A protein surface that mixes acidic, basic and nonpolar patches poses a matching problem: a binder has to meet each charge with a suitable partner while covering the greasy ground between them. The target here, a DksA/TraR C4-type zinc finger domain-containing protein from Candidatus Moranbacteria, has such a surface.

The target sequence is: MSLTQEQLEHFKQKLLAEKSRLEDELSRFARKDESGDYHTEFPEDIGSRNDENASEVEEYADNLALEQSLEGQLREVNDALARIEKGTYGVCEKTGREIPLERLEAYPAARTVVDA

The starting design, an 81-residue minibinder, is: GASVEAEAEALFEKYKKAIRRLARKVLARSKEKISEDKKEMLQEILAILDAGDEEGFKKLYKLYKGDPAFEEFIEIIKKNQ

Backbone model:
């Protein structure tokens, strides 16, 4: 209840900018997958290859982790935008206390305060 | 104080890539149950580092200094370099 309309609009614009960045990042993964996806079977099919294939398996796992991370971040951004629409933005969902402005400035998707 | 900010600056400059990579891997292992607090911490780290926000990282470092999960995460980063 302490955020002004100006502050809410400020954080909304930060979240929208982050949303666009994340969507752009994720679109690059869709184009990459179009060209090379044989099967998503487990590594045992890959483990029959030489040492260079072991490096390719590690890179594949890294890319999957990146894609999953971006999807999670996008979900958090969308959830924060929904909280702005509902009027609950900026309030810790665990304790009901206000999330500090400096934390929202650095991470506008924050859901909670950090306990000391 | 000033030594905390210097620590954060060094981590940002030297370990940014390693921090991002480890945070992504921990989050991707969602079948390994991690607390919601740890999950939010890692997501916050990634959002700030992906944006290249050094000032945001300094604030995050100060906020999480002394938190056991954060300290363990940072120690793993330093040992693997």
């Amino acid at each position: 209840m302490s955020l002004t309309q100006e502050q809410l609009e400020h954080f909304k614009q930060k979240l929208l900018a982050e949303k666009s960045r994340l969507e752009d990042e994720l679109s690059r993964f869709a184009r990459k997958d179009e060209s090379g996806d044989y099967h998503t079977e487990f590594p045992e099919d890959i483990g029959s290859r030489n040492d260079e294939n072991a490096s390719e398996v590690e890179e594949y796992a890294d890319n999957l982790a990146l894609e999953q991370s971006l999807e999670g971040q996008l979900r958090e951004v969308n959830d924060a935008l929904a909280r702005i629409e509902k009027g609950t933005y900026g309030v810790c969902e665990k304790t009901g206390r206000e999330i500090p402005l400096e934390r929202l400035e650095a991470y506008p998707a924050a859901r909670t305060v950090v306990d000391a | 104080g000033a030594s905390v900010e210097a620590e954060a600056e060094a981590l940002f400059e030297k370990y940014k890539k390693a921090i991002r990579r480890l945070a992504r891997k921990v989050l991707a292992r969602s079948k390994e149950k991690i607390s919601e607090d740890k999950k939010e911490m890692l997501q916050e780290i990634l959002a700030i580092l992906d944006a290249g926000d050094e000032e945001g990282f300094k604030k995050l470092y100060k906020l999480y200094k002394g938190d056991p999960a954060f300290e363990e995460f940072i120690e793993i980063i330093k040992k693997n370099q």

All structures and changes in binding below are computed predictions, and none has been checked by experiment.

The binder's first helix sets Arg21 and Lys25 against an acidic patch, target Glu58 and Asp62. Its second helix offers Asp37, Glu40 and Glu44 to a basic patch around target Lys94 and Arg103, and its third rests on target Val114. Every swap is in the binder, and each mutant is made from, and compared with, the best design so far.

What happens to binding if Leu46→Ile is introduced? It is predicted to increase, and the swap is kept. Both side chains, on helix 2, only graze target Ser69 and Gln73, so the contacts do not explain the gain.

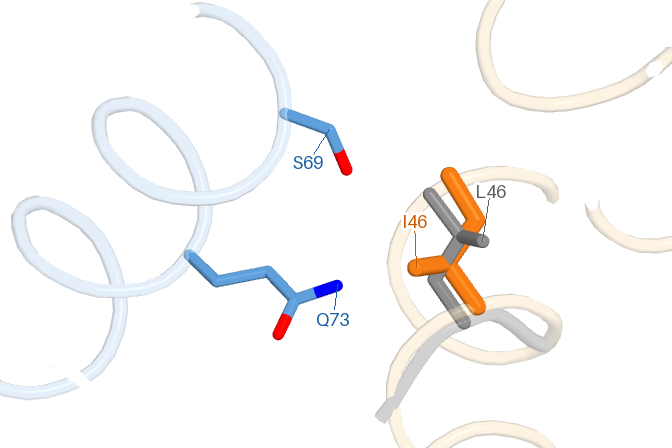
Leu46→Ile is shown with the old side chain in gray, the new one in orange, and target Ser69 and Gln73 in blue. These views use one predicted model apiece and draw its polar contacts as dashes; the text goes by what most predictions agree on, which may be fewer bonds.

Should Leu63→Asp go into an affinity-maturation round? Not on this evidence; it is predicted to undermine binding severely. Leu63, on helix 3, lies against target Arg103 and Val114, and the mutant cannot be placed reliably. Although aspartate could pair with arginine, the loss of leucine's nonpolar surface probably matters more in this background.

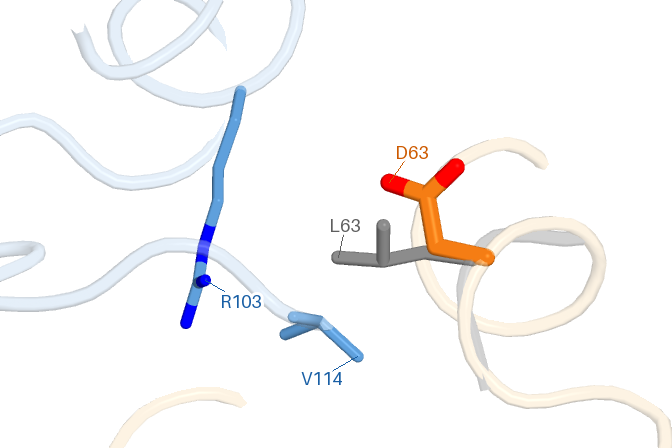
Leu63→Asp is overlaid on the earlier pose beside target Arg103 and Val114.

How is the outcome of Gln43→Arg best described? Predicted binding is essentially unchanged, and the swap is dropped. Glutamine on helix 2 rests against target Glu76, and arginine keeps that contact while adding a salt bridge. The attraction may only repay the cost of drawing both charges out of water.

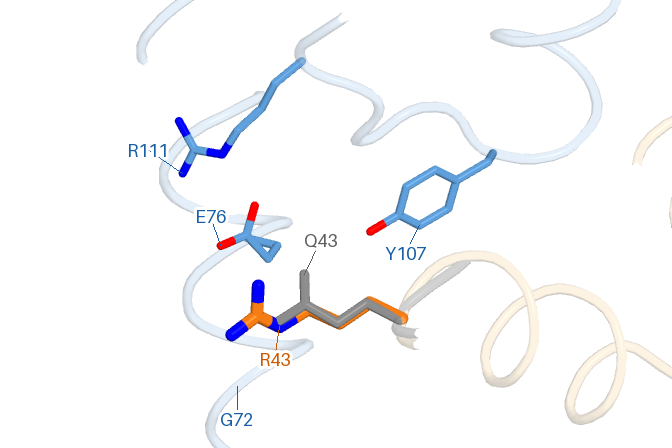
Gln43→Arg is shown with target Gly72, Glu76, Tyr107 and Arg111.

Does Glu44→Lys/Ile46→Val deserve priority among binders to make? No; predicted binding falls sharply, and no dependable pose emerges. Glu44, on helix 2, pairs with target Arg103 and leans on target Tyr107, so lysine would bring like charges together. That seems a likelier cause than trimming the lightly engaged Ile46, but the swaps are not separated.

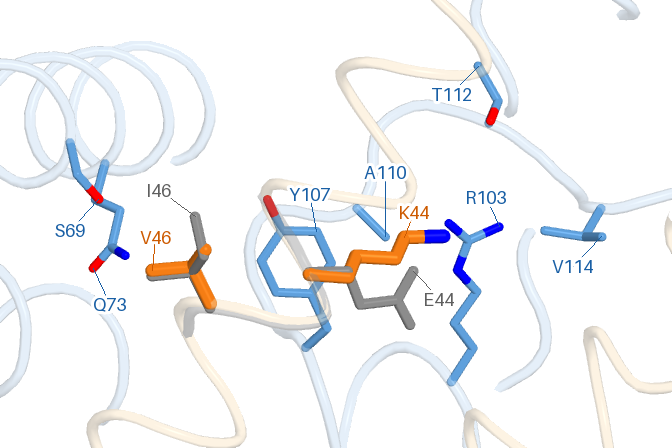
Glu44→Lys/Ile46→Val is overlaid on the earlier pose near target Ser69, Gln73, Arg103 and Tyr107.

Is Ala28→Glu/Ala47→Arg/Tyr64→His a gain-of-affinity mutant? No, it greatly reduces predicted affinity and leaves the placement uncertain. The original residues, one on each helix, touch target Ala65, Tyr107 and Val114, respectively. Long charged side chains may fit poorly where alanines sat, and histidine offers less nonpolar surface than tyrosine.

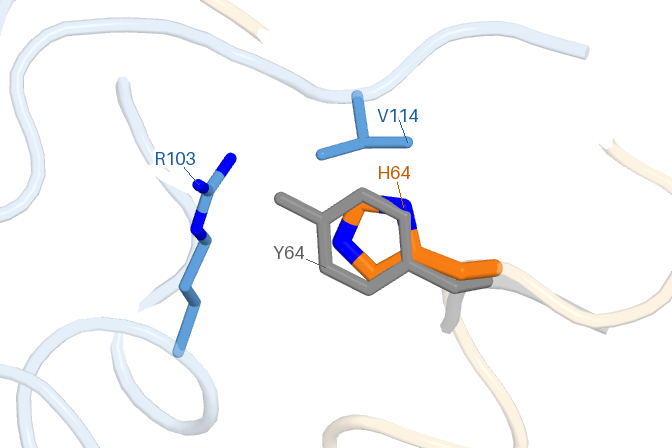
Tyr64→His is overlaid on the earlier pose beside target Arg103 and Val114.

How does Lys25→Glu/Ala47→Ser/Asp50→Glu stack up against the best design so far? It is predicted to be far behind. Position 25 loses its salt bridge to target Asp62. Ser47 stays against target Tyr107 and hydrogen-bonds to target Gln73, formerly Asp50's partner. Glu50 reaches target Arg21 and Leu70 but nears the like charge of target Glu25. The binder shifts, losing packing at target Ala65, Ser69 and Glu76, and the new bonds apparently cannot compensate.

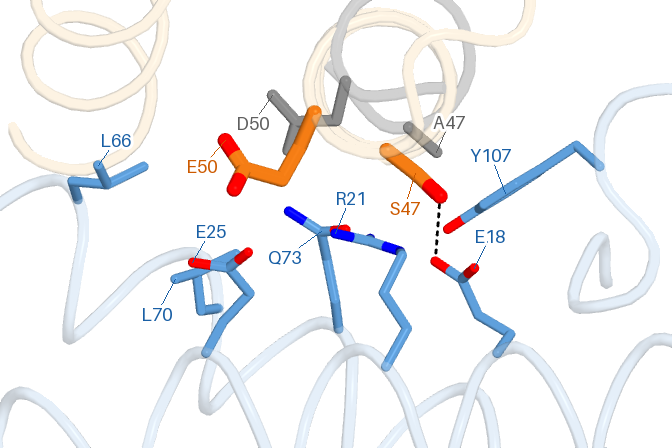
Ala47→Ser/Asp50→Glu is shown with target Arg21, Glu25, Leu70, Gln73 and Tyr107.

What does introducing Glu40→Ala do to binding? It decreases in the model, and the binder takes a different pose. Glu40 forms a salt bridge with target Arg103 and hydrogen-bonds to target Thr112 and the backbone of target Arg111. Alanine makes no lasting contact, suggesting that the carboxylate anchors helix 2 to this loop.

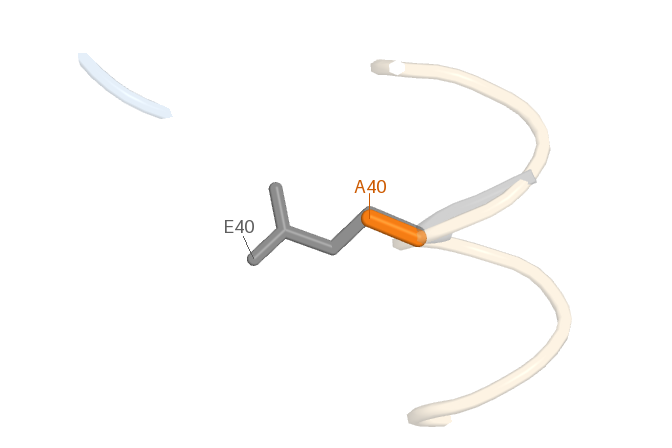
Glu40→Ala is shown with the old binder laid onto the new pose and no target residue near enough to draw.

Does Glu36→Pro/Leu63→Met/Tyr64→Arg belong in a maturation round? No; it is expected to weaken binding greatly, and it yields no trustworthy pose. Glu36 has no steady partner, but proline could disturb helix 2. Leu63 and Tyr64 both cover target Val114, and an arginine there might also repel target Arg103. Any of the three could contribute.

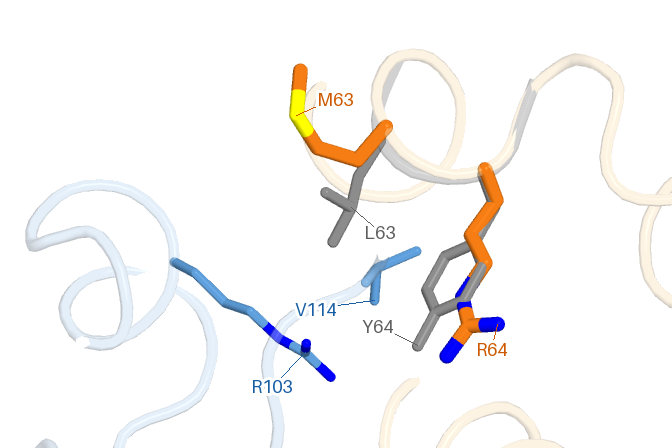
Leu63→Met/Tyr64→Arg is overlaid on the earlier pose beside target Arg103 and Val114.

What is the binding outcome of Val26→Ile/Ala51→Gln? Predicted binding improves, and both swaps are carried forward. Position 26, on helix 1, has no steady target contact before or after, while Gln51, on helix 2, just reaches target Glu18. So faint a contact hardly explains the gain, and neither swap can be credited alone.

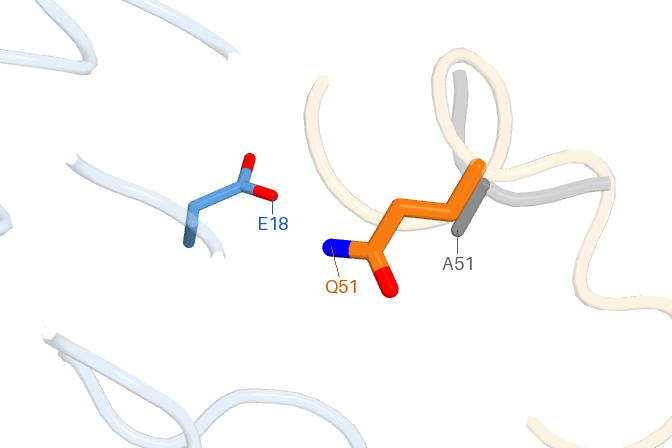
Ala51→Gln is shown beside target Glu18.

Should Ala28→Phe/Asp50→Met/Asp53→Asn be prioritized? No; computed binding drops steeply, with no reliable placement. Ala28 sits against target Ala65, Asp50 now brushes target Arg21, and Asp53 lies in a loop without a steady partner. A bulky ring and the removal of two negative charges are both plausible costs.

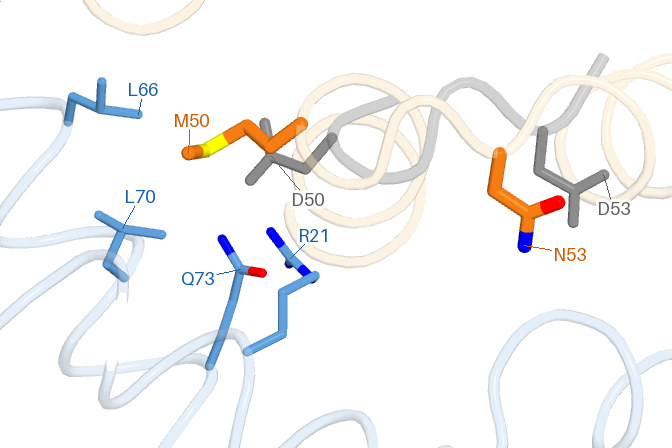
Asp50→Met/Asp53→Asn is shown with target Arg21, Leu66, Leu70 and Gln73.

Does Leu63→Asp gain affinity with Ile26 and Gln51 present? No, predicted affinity again falls a long way, and the pose is unresolved. Leucine still covers target Arg103 and Val114, and the swaps on the other helices apparently do nothing to make up for its loss.

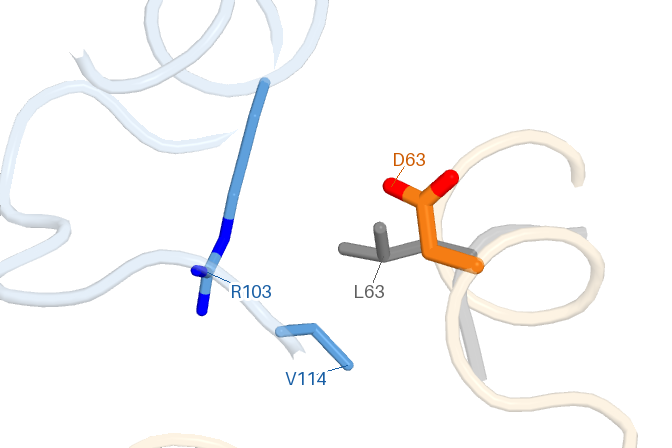
Leu63→Asp is laid onto the earlier pose next to target Arg103 and Val114.

Where does Arg21→Lys/Gln43→Tyr stand against the best design so far? It is roughly level in predicted binding and is not kept. Lysine preserves the salt bridges to target Glu58 and Asp62, while tyrosine extends the contact at target Glu76 across Gly72 and Gln73. Elsewhere, binder Asp50 gains a salt bridge to target Arg21, and Tyr64 loses a hydrogen bond to target Arg103. Gains and losses may cancel.

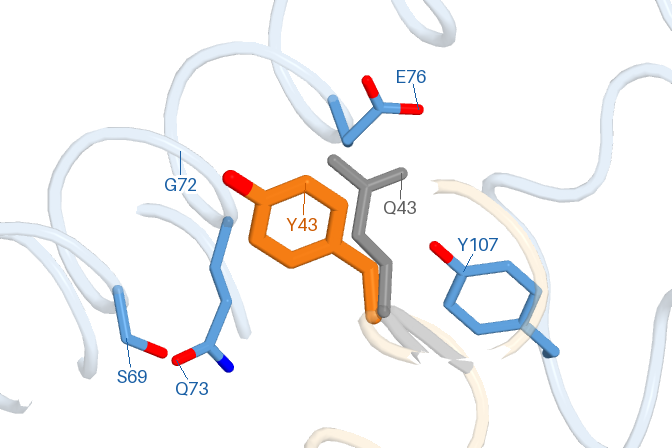
Gln43→Tyr is shown with target Gly72, Gln73 and Glu76.

If Arg24→Lys/Arg29→Glu is introduced, what happens to binding? A large decrease is predicted. Arg24, on helix 1, lies across target Leu66 and Ser69, whereas lysine holds only the serine. Lys25 also loses its salt bridge to target Asp62. Position 29 has no steady contact either way, but reversing its charge may make the helix less attractive to the acidic patch.

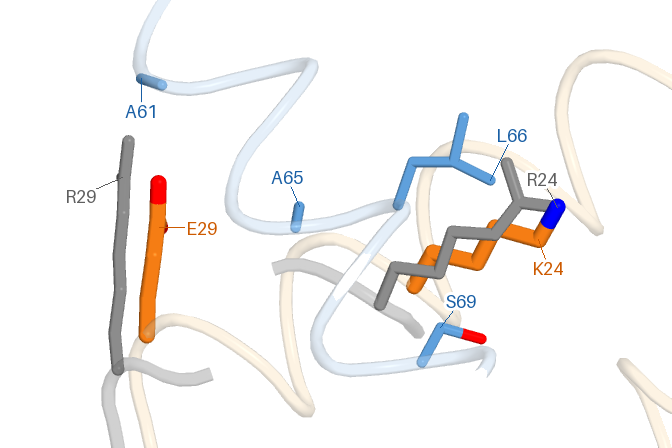
Arg24→Lys/Arg29→Glu is shown with target Ala61, Ala65, Leu66 and Ser69.

Should Ala28→Leu enter a maturation round? It is optional; predicted binding seems unaffected, and alanine stays. Leucine spreads from target Ala65 onto Leu64 and Gln68 of the same helix. There is evidently room for a larger nonpolar group, but wider contact need not bring a benefit.

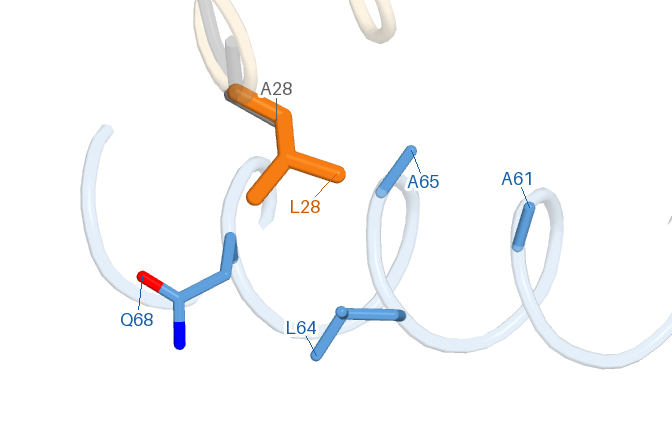
Ala28→Leu is shown with target Leu64, Ala65 and Gln68.

How should the effect of Gln43→Asn/Asp50→Glu be characterised? Modelled binding is impaired. The shorter Asn43 trades packing against target Glu76 for hydrogen bonds to target Gln73, while position 50 only skims target Arg21 with either acid. The new bonds may be worth less than the lost packing, though Glu50 could share the blame.

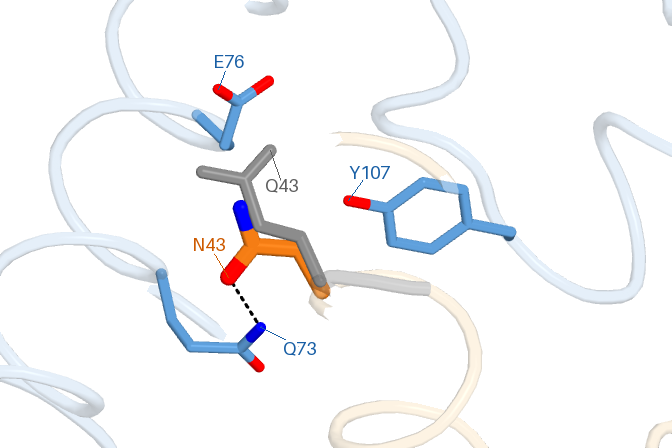
Gln43→Asn is shown with target Gln73, Glu76 and Tyr107.

Is Gln43→Tyr/Lys59→Val/Leu63→Asp a mutant to prioritize? Yes; predicted binding rises, and all three swaps are kept. Tyr43 covers target Gly72, Gln73 and Glu76. On helix 3, Val59 retains lysine's contact with target Glu102 and adds target Ala106. Asp63 still touches target Val114, but gives up target Arg103 and lies near the like charge of target Glu102. Binder Lys62 and Asp50 gain salt bridges to target Glu102 and Arg21, respectively, while Lys25 loses its own.

Asp63 was very costly twice on its own, and Tyr43 brought no net gain alongside Lys21. Perhaps the added packing at positions 43 and 59 makes aspartate tolerable, but the credit belongs to the combination.

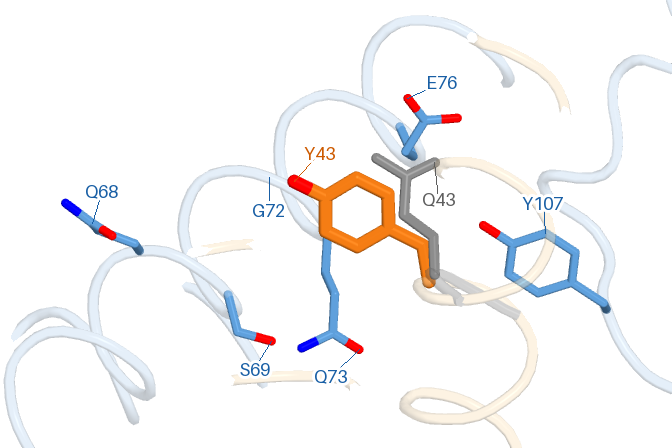
Gln43→Tyr is shown among target Ser69, Gly72, Gln73, Glu76 and Tyr107.

Does Asp37→Thr/Glu40→His raise affinity? No, it sharply lowers predicted affinity, and no convincing pose remains. The swaps remove the acids that pair with target Lys94 and Arg103. Histidine is unlikely to reproduce glutamate's hold on the target loop at Arg111 and Thr112, which fits the loss with Ala40, although Thr37 may contribute too.

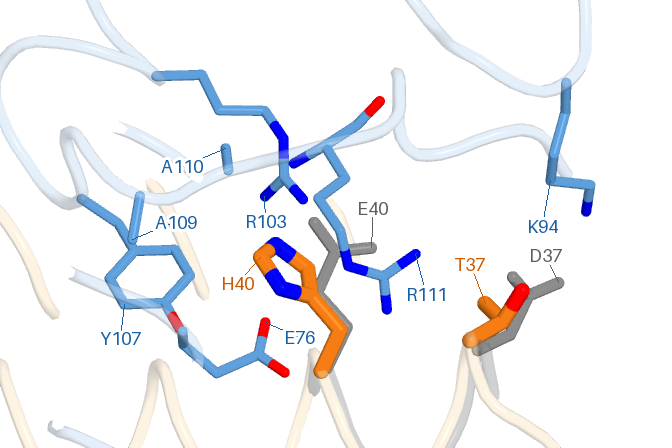
Asp37→Thr/Glu40→His is overlaid on the earlier pose near target Lys94, Arg103 and Arg111.

How does Arg24→Glu/Ile48→Gln compare with the best design so far? It is computed to be far behind, with its placement in doubt. Arg24 covers target Leu66 and Ser69, and Ile48, on helix 2, meets target Ala106. A shorter acid near the acidic patch and a polar amide at a nonpolar contact could each be harmful.

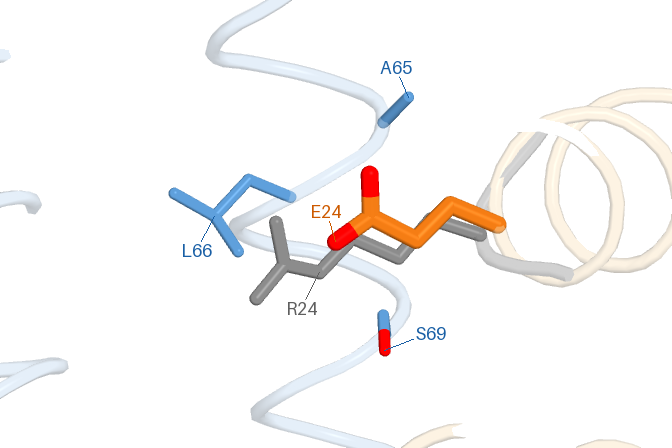
Arg24→Glu is shown with target Ala65, Leu66 and Ser69.

What happens to binding with Arg24→Glu/Tyr43→Phe? It is predicted to decrease. Phenylalanine keeps the ring's contacts with target Gly72, Gln73 and Glu76, whereas Glu24 scarcely reaches target Leu66 and Ser69. Position 24 is therefore the likelier cause, though a role for the tyrosine hydroxyl is not excluded. The milder loss also suggests that Gln48 added to the damage in the previous mutant.

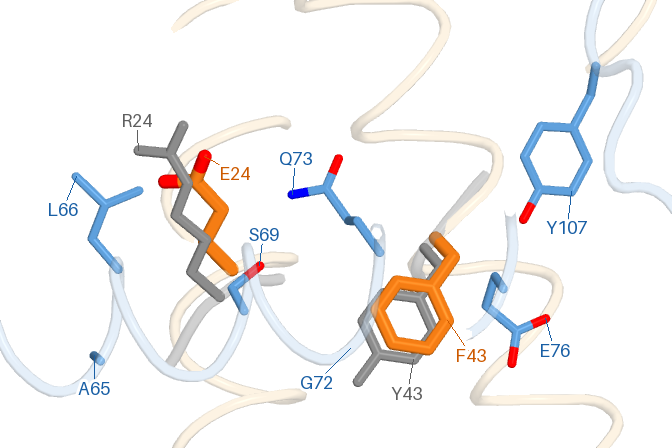
Arg24→Glu/Tyr43→Phe is shown with target Leu66, Ser69, Gly72, Gln73 and Glu76.

The best design overall carries Val26→Ile/Gln43→Tyr/Leu46→Ile/Ala51→Gln/Lys59→Val/Leu63→Asp. It is predicted to bind far better than the start, with a confidently modelled interface.

Its sequence is: GASVEAEAEALFEKYKKAIRRLARKILARSKEKISEDKKEMLYEIIAILDQGDEEGFKVLYKDYKGDPAFEEFIEIIKKNQ

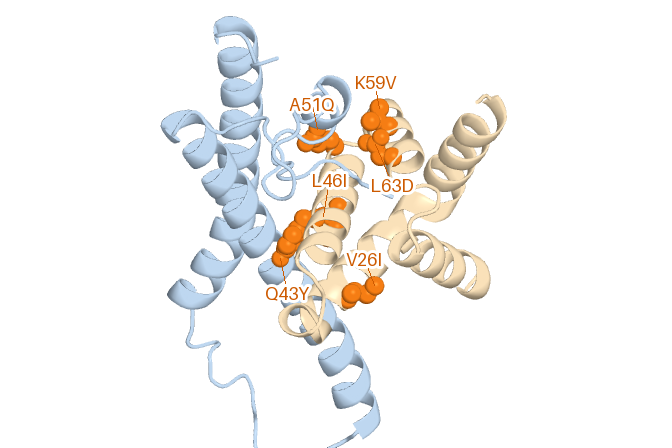
The final complex shows the target in pale blue and the binder in pale orange, with side chains that differ from the start as orange spheres.

Against this target, the predictions favor an acidic face on binder helix 2: Asp37 for target Lys94, Glu40 and Glu44 for target Arg103, and Asp50 for target Arg21. Glu40, which also grips the target loop, is the only one of these tested alone. On helix 1 they favor a positive residue at position 21, facing target Glu58 and Asp62, and the long Arg24 across target Leu66 and Ser69.

Between the charges, the favored binder places an aromatic ring at 43 over target Gly72, Gln73 and Glu76, with Ile46 alongside. Small Ala47 meets target Tyr107, nonpolar Ile48 and Val59 meet target Ala106, and Tyr64 covers target Val114, while position 28 accepts alanine or leucine. The predictions argue against removing or reversing the helix 2 acids, adding acids to helix 1, or making nonpolar contacts polar. Position 63 shows the limit of that last rule, since aspartate is disfavored there alone but accepted together with Tyr43 and Val59.